Q: What is the target?

A: It is a 5-nitroimidazole antibiotic resistance protein from Dialister.

Q: Here is its sequence: MEMEHRPMRRKDRLVTEEGEIRRILDACGIVHLGLYDEGRIYVVPVNYSYTYEGGKLSLFFHGATAGLKRELIEKDGRAGFEMDTGEKVIPHDTNPALYTNAYMSIIGSGRISIIQGKEEKKEILTSFMKQISGKDWTITDGMLKGCEVYRLEADEFQAKRNCPGKRQ

And here is the starting design, a 73-residue minibinder: GDPAMRAWFAAAGRLQDVAKRPGASEREFQEAAAELRRVLRESGLPPENAEDIYEAIASDFREIYEEVERRHQ

Which site does it cover?

A: Binder helices 1 and 3 face the target's loop and helix residues from K135 to C147, along with M129 and the strand residues H62 and G63. All structures and binding effects here are computed, and would take experiments to confirm. The baseline is always the best design so far.

Q: Does the R6E design bind less or more avidly than the start?

A: Less avidly, by prediction. R6 in binder helix 1 hydrogen-bonds to target N47, while glutamate bonds to target H62 instead. The new bond may not compensate for the old one, or for the reversed charge.

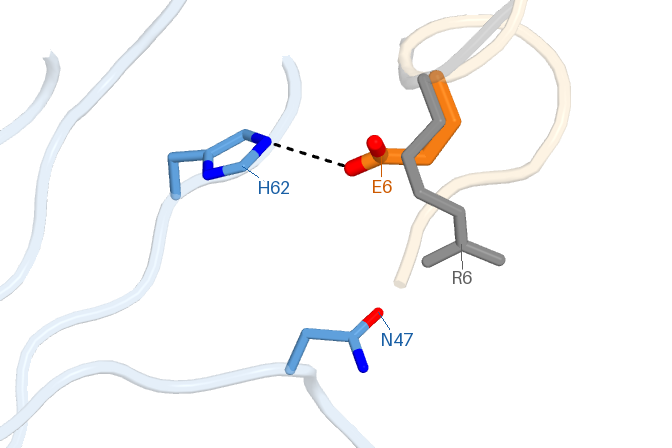
R6E with target N47 and H62, showing the old side chain in gray, the new in orange and target residues in blue. The close-ups each come from a single predicted structure, whose polar contacts are dashed; the description keeps to bonds found in a majority of the models.

Q: What do D2F and Q16Y together mean for target engagement?

A: Far weaker predicted engagement, with no reliable placement of the binder. In helix 1, D2 only grazes target H62, G63 and A64, whereas Q16 hydrogen-bonds to target T138. Losing those bonds is a plausible cause, but this design cannot separate the mutations.

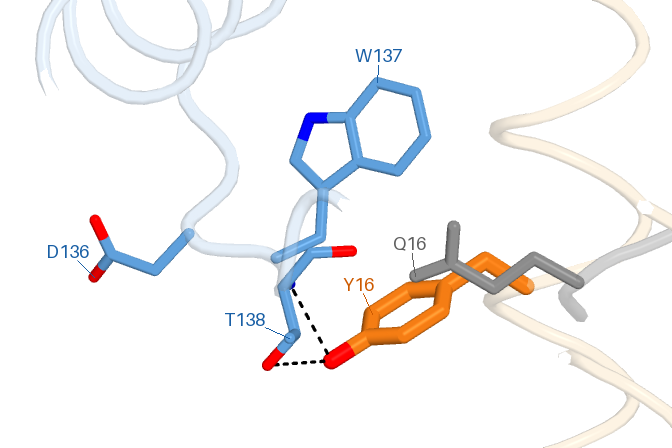
Q16Y with target D136, W137 and T138.

Q: Is I57L predicted to strengthen or weaken binding?

A: To weaken it greatly. I57 in helix 3 rests against target G142 and M143, and with leucine the docking becomes uncertain. The two side chains are the same size but branch at different carbons, so shape seems to matter here.

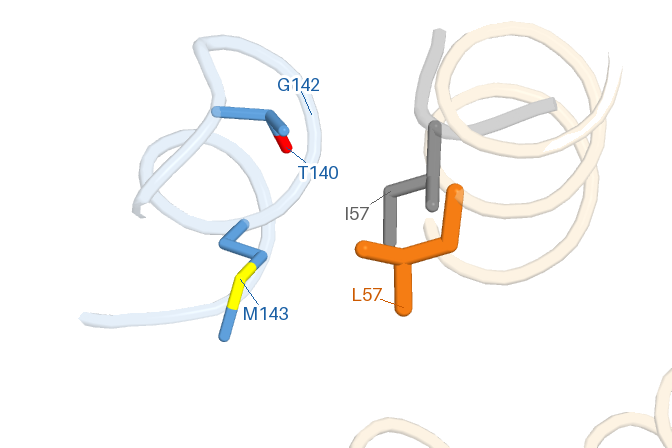
I57L with target T140, G142 and M143.

Q: Is the N49H design predicted to bind more strongly?

A: Yes, it appears to, and it becomes the baseline. N49 in helix 3 has no consistent target contact, while histidine just reaches target T65 and K145. Such light contacts do not clearly explain the gain.

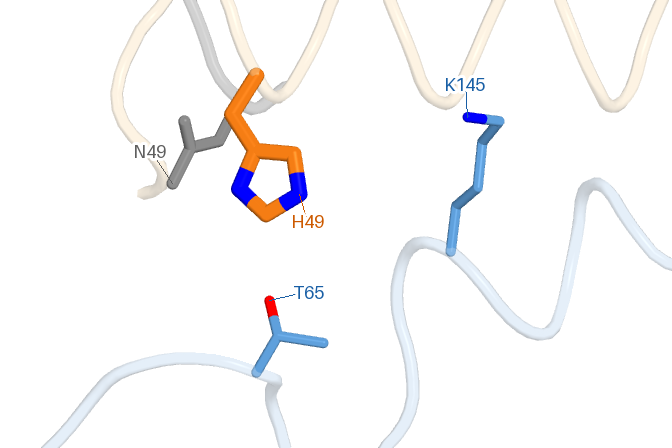
N49H with target T65 and K145.

Q: Does the binder do better with F9D?

A: No, far worse in the prediction. F9 in helix 1 lies against target M143 and C147; with aspartate, no dependable binding arrangement emerges. Putting a small, charged group against these nonpolar side chains is probably costly.

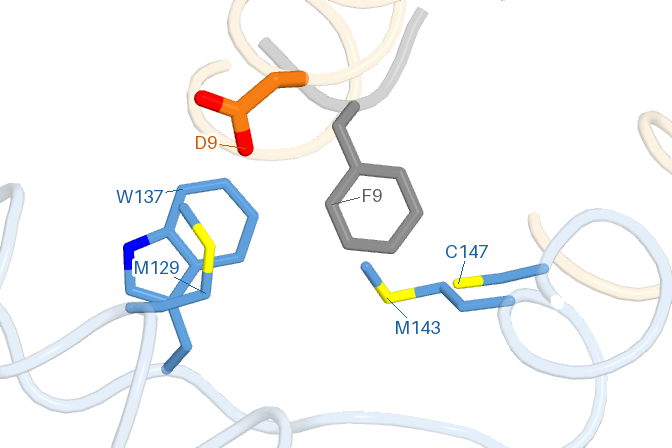
F9D laid onto the earlier design's pose, with target M129, W137, M143 and C147.

Q: Would the Q16L design bind less or more avidly than the baseline?

A: Much less avidly, as modelled. Q16 sits against target W137 and T138 and hydrogen-bonds to the latter's backbone. Leucine's side chain cannot make that bond, which may be why the binder is no longer placed reliably.

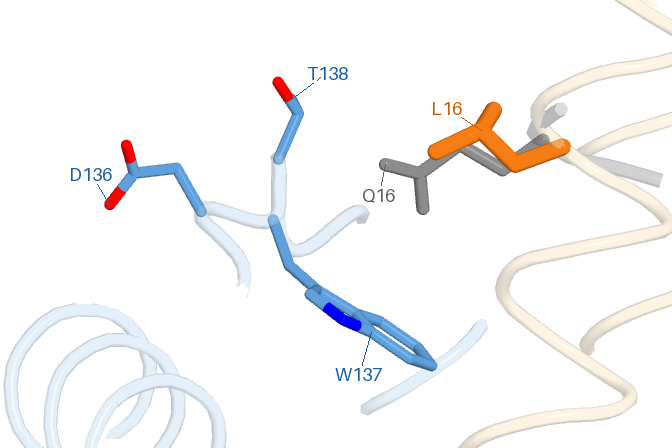
Q16L with target D136, W137 and T138.

Q: What should I expect from L45Y with D60L?

A: Far weaker predicted engagement, and an uncertain complex. L45, in a binder loop, only brushes target T65, but D60 in helix 3 hydrogen-bonds to target T140 and the G142 backbone. Leucine cannot form those bonds, making D60L the likelier cause, though the bulky tyrosine may contribute.

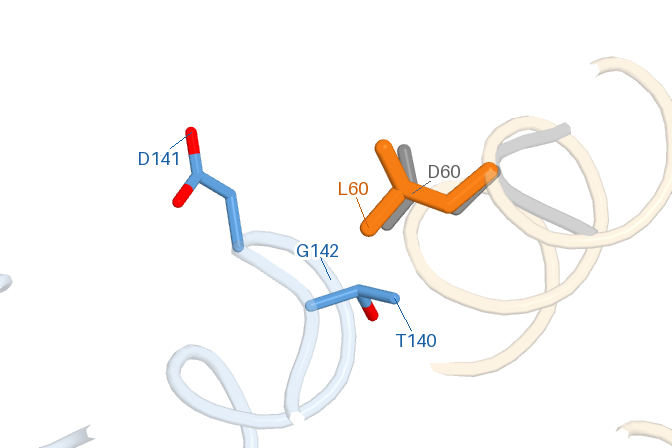
D60L laid onto the earlier design's pose, with target T140, D141 and G142.

Q: Do I53Y and F61N strengthen or weaken binding?

A: They are predicted to weaken it sharply, leaving no convincing fit. In helix 3, I53 rests on target K145 and G146, and F61 on target T140 and M143. Tyrosine may crowd the first patch while asparagine strips nonpolar cover from the second; either could be responsible.

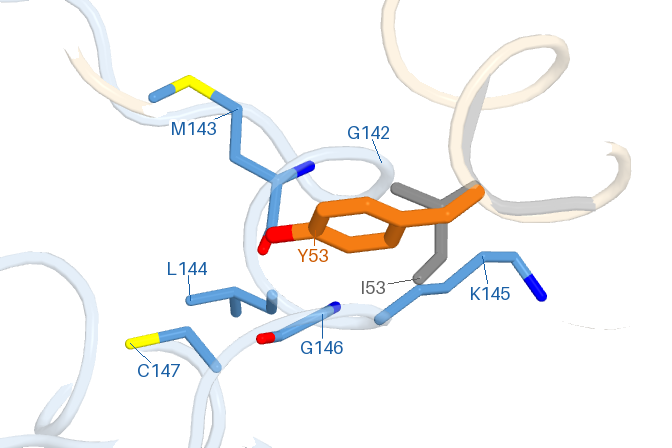
I53Y laid onto the earlier design's pose, with target G142 through C147.

Q: Is a design with Q16E and L45A expected to bind more strongly?

A: No, it appears to bind more weakly. Glutamate still hydrogen-bonds to target T138 but lacks glutamine's packing against target W137. Alanine gives up the faint contact with target T65, and binder F61 loses its packing against target M143. Reduced packing could explain the decline, but neither mutation can be singled out.

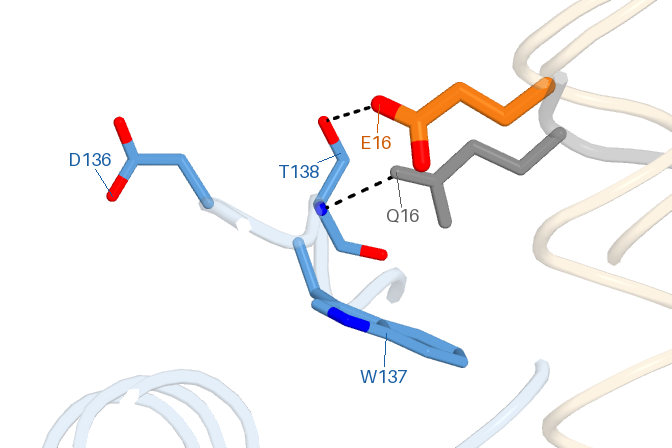
Q16E with target D136, W137 and T138.

Q: Does the binder bind better with A56G and I57V?

A: Yes, predicted binding is better, and both join N49H in the baseline. In helix 3, A56 leans on target K145, whereas glycine only skims target G142 and K145. Valine keeps isoleucine's contacts with target G142 and M143. Binder D52 now packs against target K145 and forms a salt bridge with it, although binder R6 loses its bond to target N47. The smaller residues may let the helix settle differently, but the credit belongs to the pair.

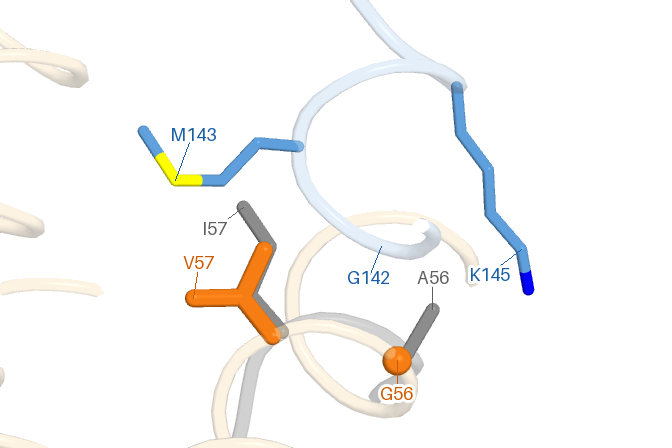
I57V and A56G with target G142, M143 and K145.

Q: With Q16Y alone, is binding less or more avid?

A: Far less avid, by prediction. Tyrosine still meets target W137 but loses glutamine's packing and backbone hydrogen bond at target T138. Binder K20 also loses its bond to that threonine. The ring seems unable to stand in for the amide along this loop.

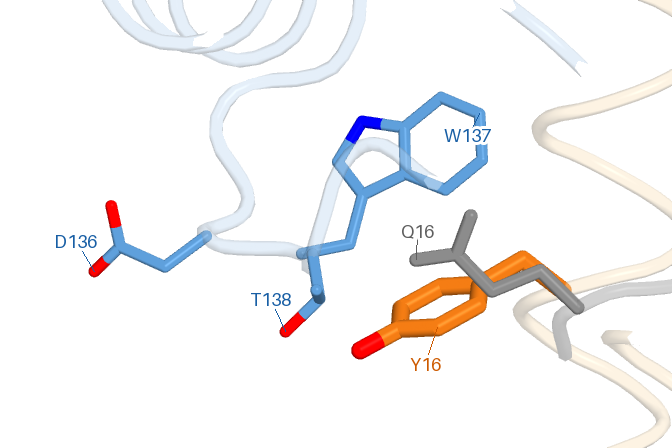
Q16Y with target D136, W137 and T138.

Q: What is the predicted consequence of V57T?

A: Probably far weaker engagement. V57 nestles against target G142 and M143, and the threonine design finds no trustworthy position. Threonine has nearly valine's shape but trades a methyl for a hydroxyl, suggesting that this spot needs a nonpolar surface.

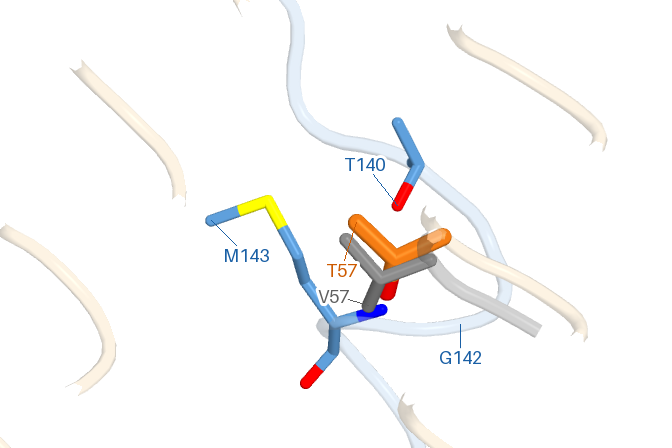
V57T with target T140, G142 and M143.

Q: And does V57L strengthen or weaken binding?

A: It is predicted to weaken it severely. Valine's fit against target G142 and M143 gives way to uncertain docking, as with I57L. Together, these designs suggest a need for both hydrophobicity and branching at the beta carbon, next to the backbone.

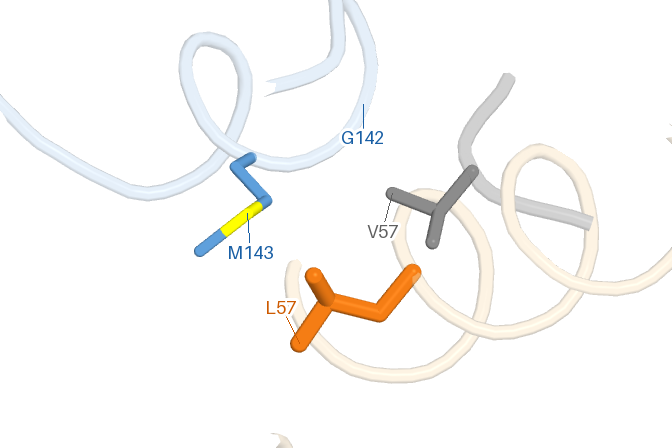
V57L with target G142 and M143.

Q: Is the D17W design predicted to bind more strongly?

A: No, it appears comparable, so the baseline keeps D17. This helix 1 aspartate forms a salt bridge with target K135, which tryptophan merely grazes. The bridge therefore seems dispensable.

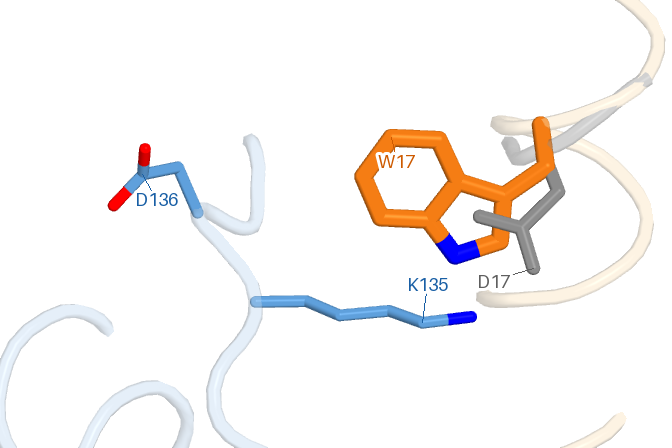
D17W with target K135 and D136.

Q: Does M5Y make for better binding?

A: Yes, better as modelled, and it enters the baseline. M5 in helix 1 lies against target H62, G63 and C147. Tyrosine keeps those contacts, reaches target A64 and hydrogen-bonds to target H62. Binder W8 also gains packing against target C147, and binder F9 against target H62 and W137. A broad ring with a polar tip seems to suit this partly polar patch, and may help seat its neighbours.

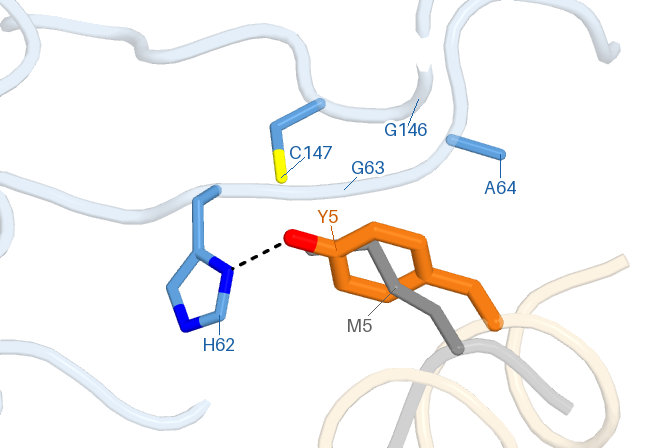
M5Y with target H62, G63, A64, G146 and C147.

Q: Would the F9N design bind less or more avidly?

A: Far less avidly, according to the prediction. F9 now touches target H62, M129, W137, M143 and C147, whereas asparagine makes no lasting contact. Binder W8 also loses its packing against target C147. As with aspartate, a small polar residue probably leaves this largely hydrophobic pocket unfilled.

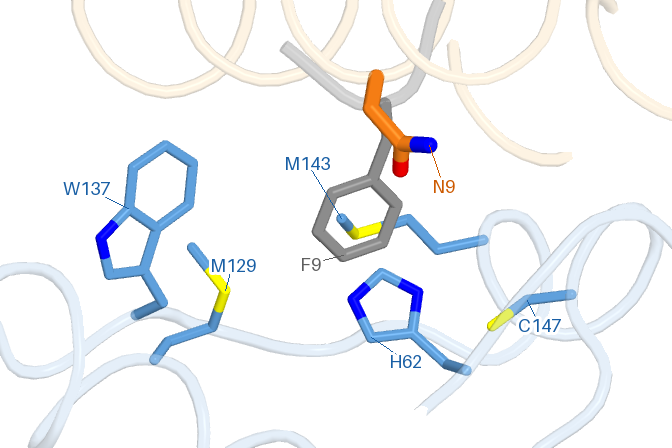
F9N with target H62, M129, W137, M143 and C147.

Q: How is A12L expected to affect engagement?

A: It probably weakens it. A12 in helix 1 scarcely reaches target M143. Leucine packs against target W137 and M143, but binder F9 loses its packing with target M143, and binder W8 with target C147. The added bulk may displace more useful neighbours.

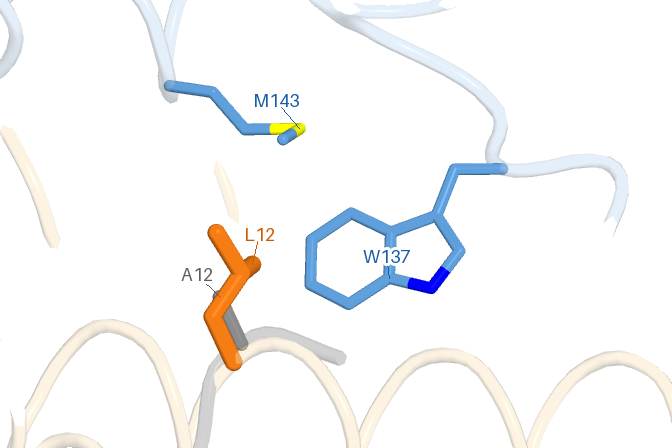
A12L with target W137 and M143.

Q: Are Y5F and I53P together predicted to strengthen or weaken binding?

A: To weaken it greatly, with no well-defined complex. Phenylalanine lacks the hydroxyl that lets Y5 bond to target H62. Proline replaces the isoleucine lying against target K145 and G146, and may distort helix 3 because it cannot donate a backbone hydrogen bond. Their separate effects are unknown.

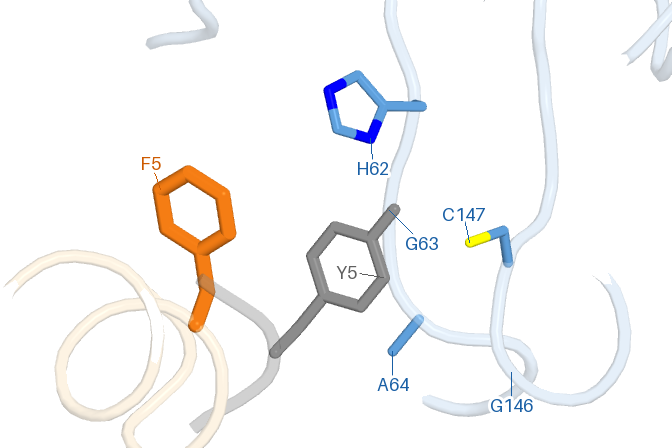
Y5F laid onto the earlier design's pose, with target H62, G63, A64, G146 and C147.

Q: Which design is best overall?

A: The one carrying M5Y, N49H, A56G and I57V. It is predicted to bind far better than the start, with a confidently modelled interface. In that complex, binder H49 hydrogen-bonds to the backbone of target K145, and binder D2 forms a salt bridge with target K69.

Its sequence is: GDPAYRAWFAAAGRLQDVAKRPGASEREFQEAAAELRRVLRESGLPPEHAEDIYEGVASDFREIYEEVERRHQ

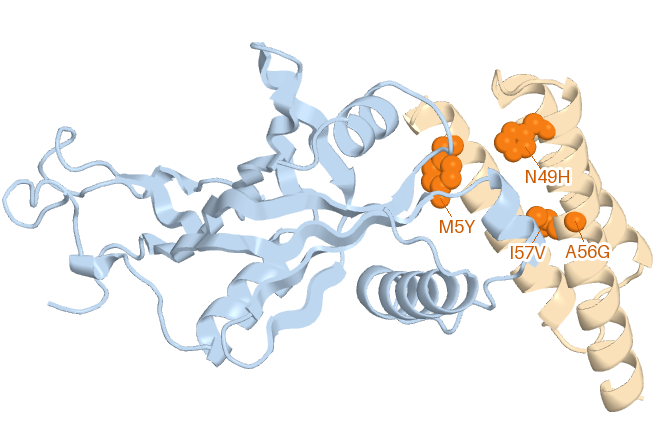
The whole final complex, with the target pale blue, the binder pale orange and side chains that differ from the start as orange spheres.

Q: So what does this target want from a binder?

A: On binder helix 1, the predictions favor tyrosine at 5 beside target H62, phenylalanine at 9 in the pocket around target M143, and glutamine at 16 to bond with the backbone of target T138. Position 12 does better with alanine than leucine, while 17 seems more tolerant.

On helix 3, they favor a nonpolar, beta-branched residue at 57, best seen as valine paired with glycine at 56, and histidine at 49. Binder I53 and F61 supply hydrophobic packing and D60 bonds to target T140 and G142; these look worth keeping, though they are only changed in paired mutations.

The predictions argue against small polar residues at 9, leucine or tyrosine at 16, leucine or threonine at 57, and glutamate at 6. They favor new contacts that leave the binder's central aromatic packing intact.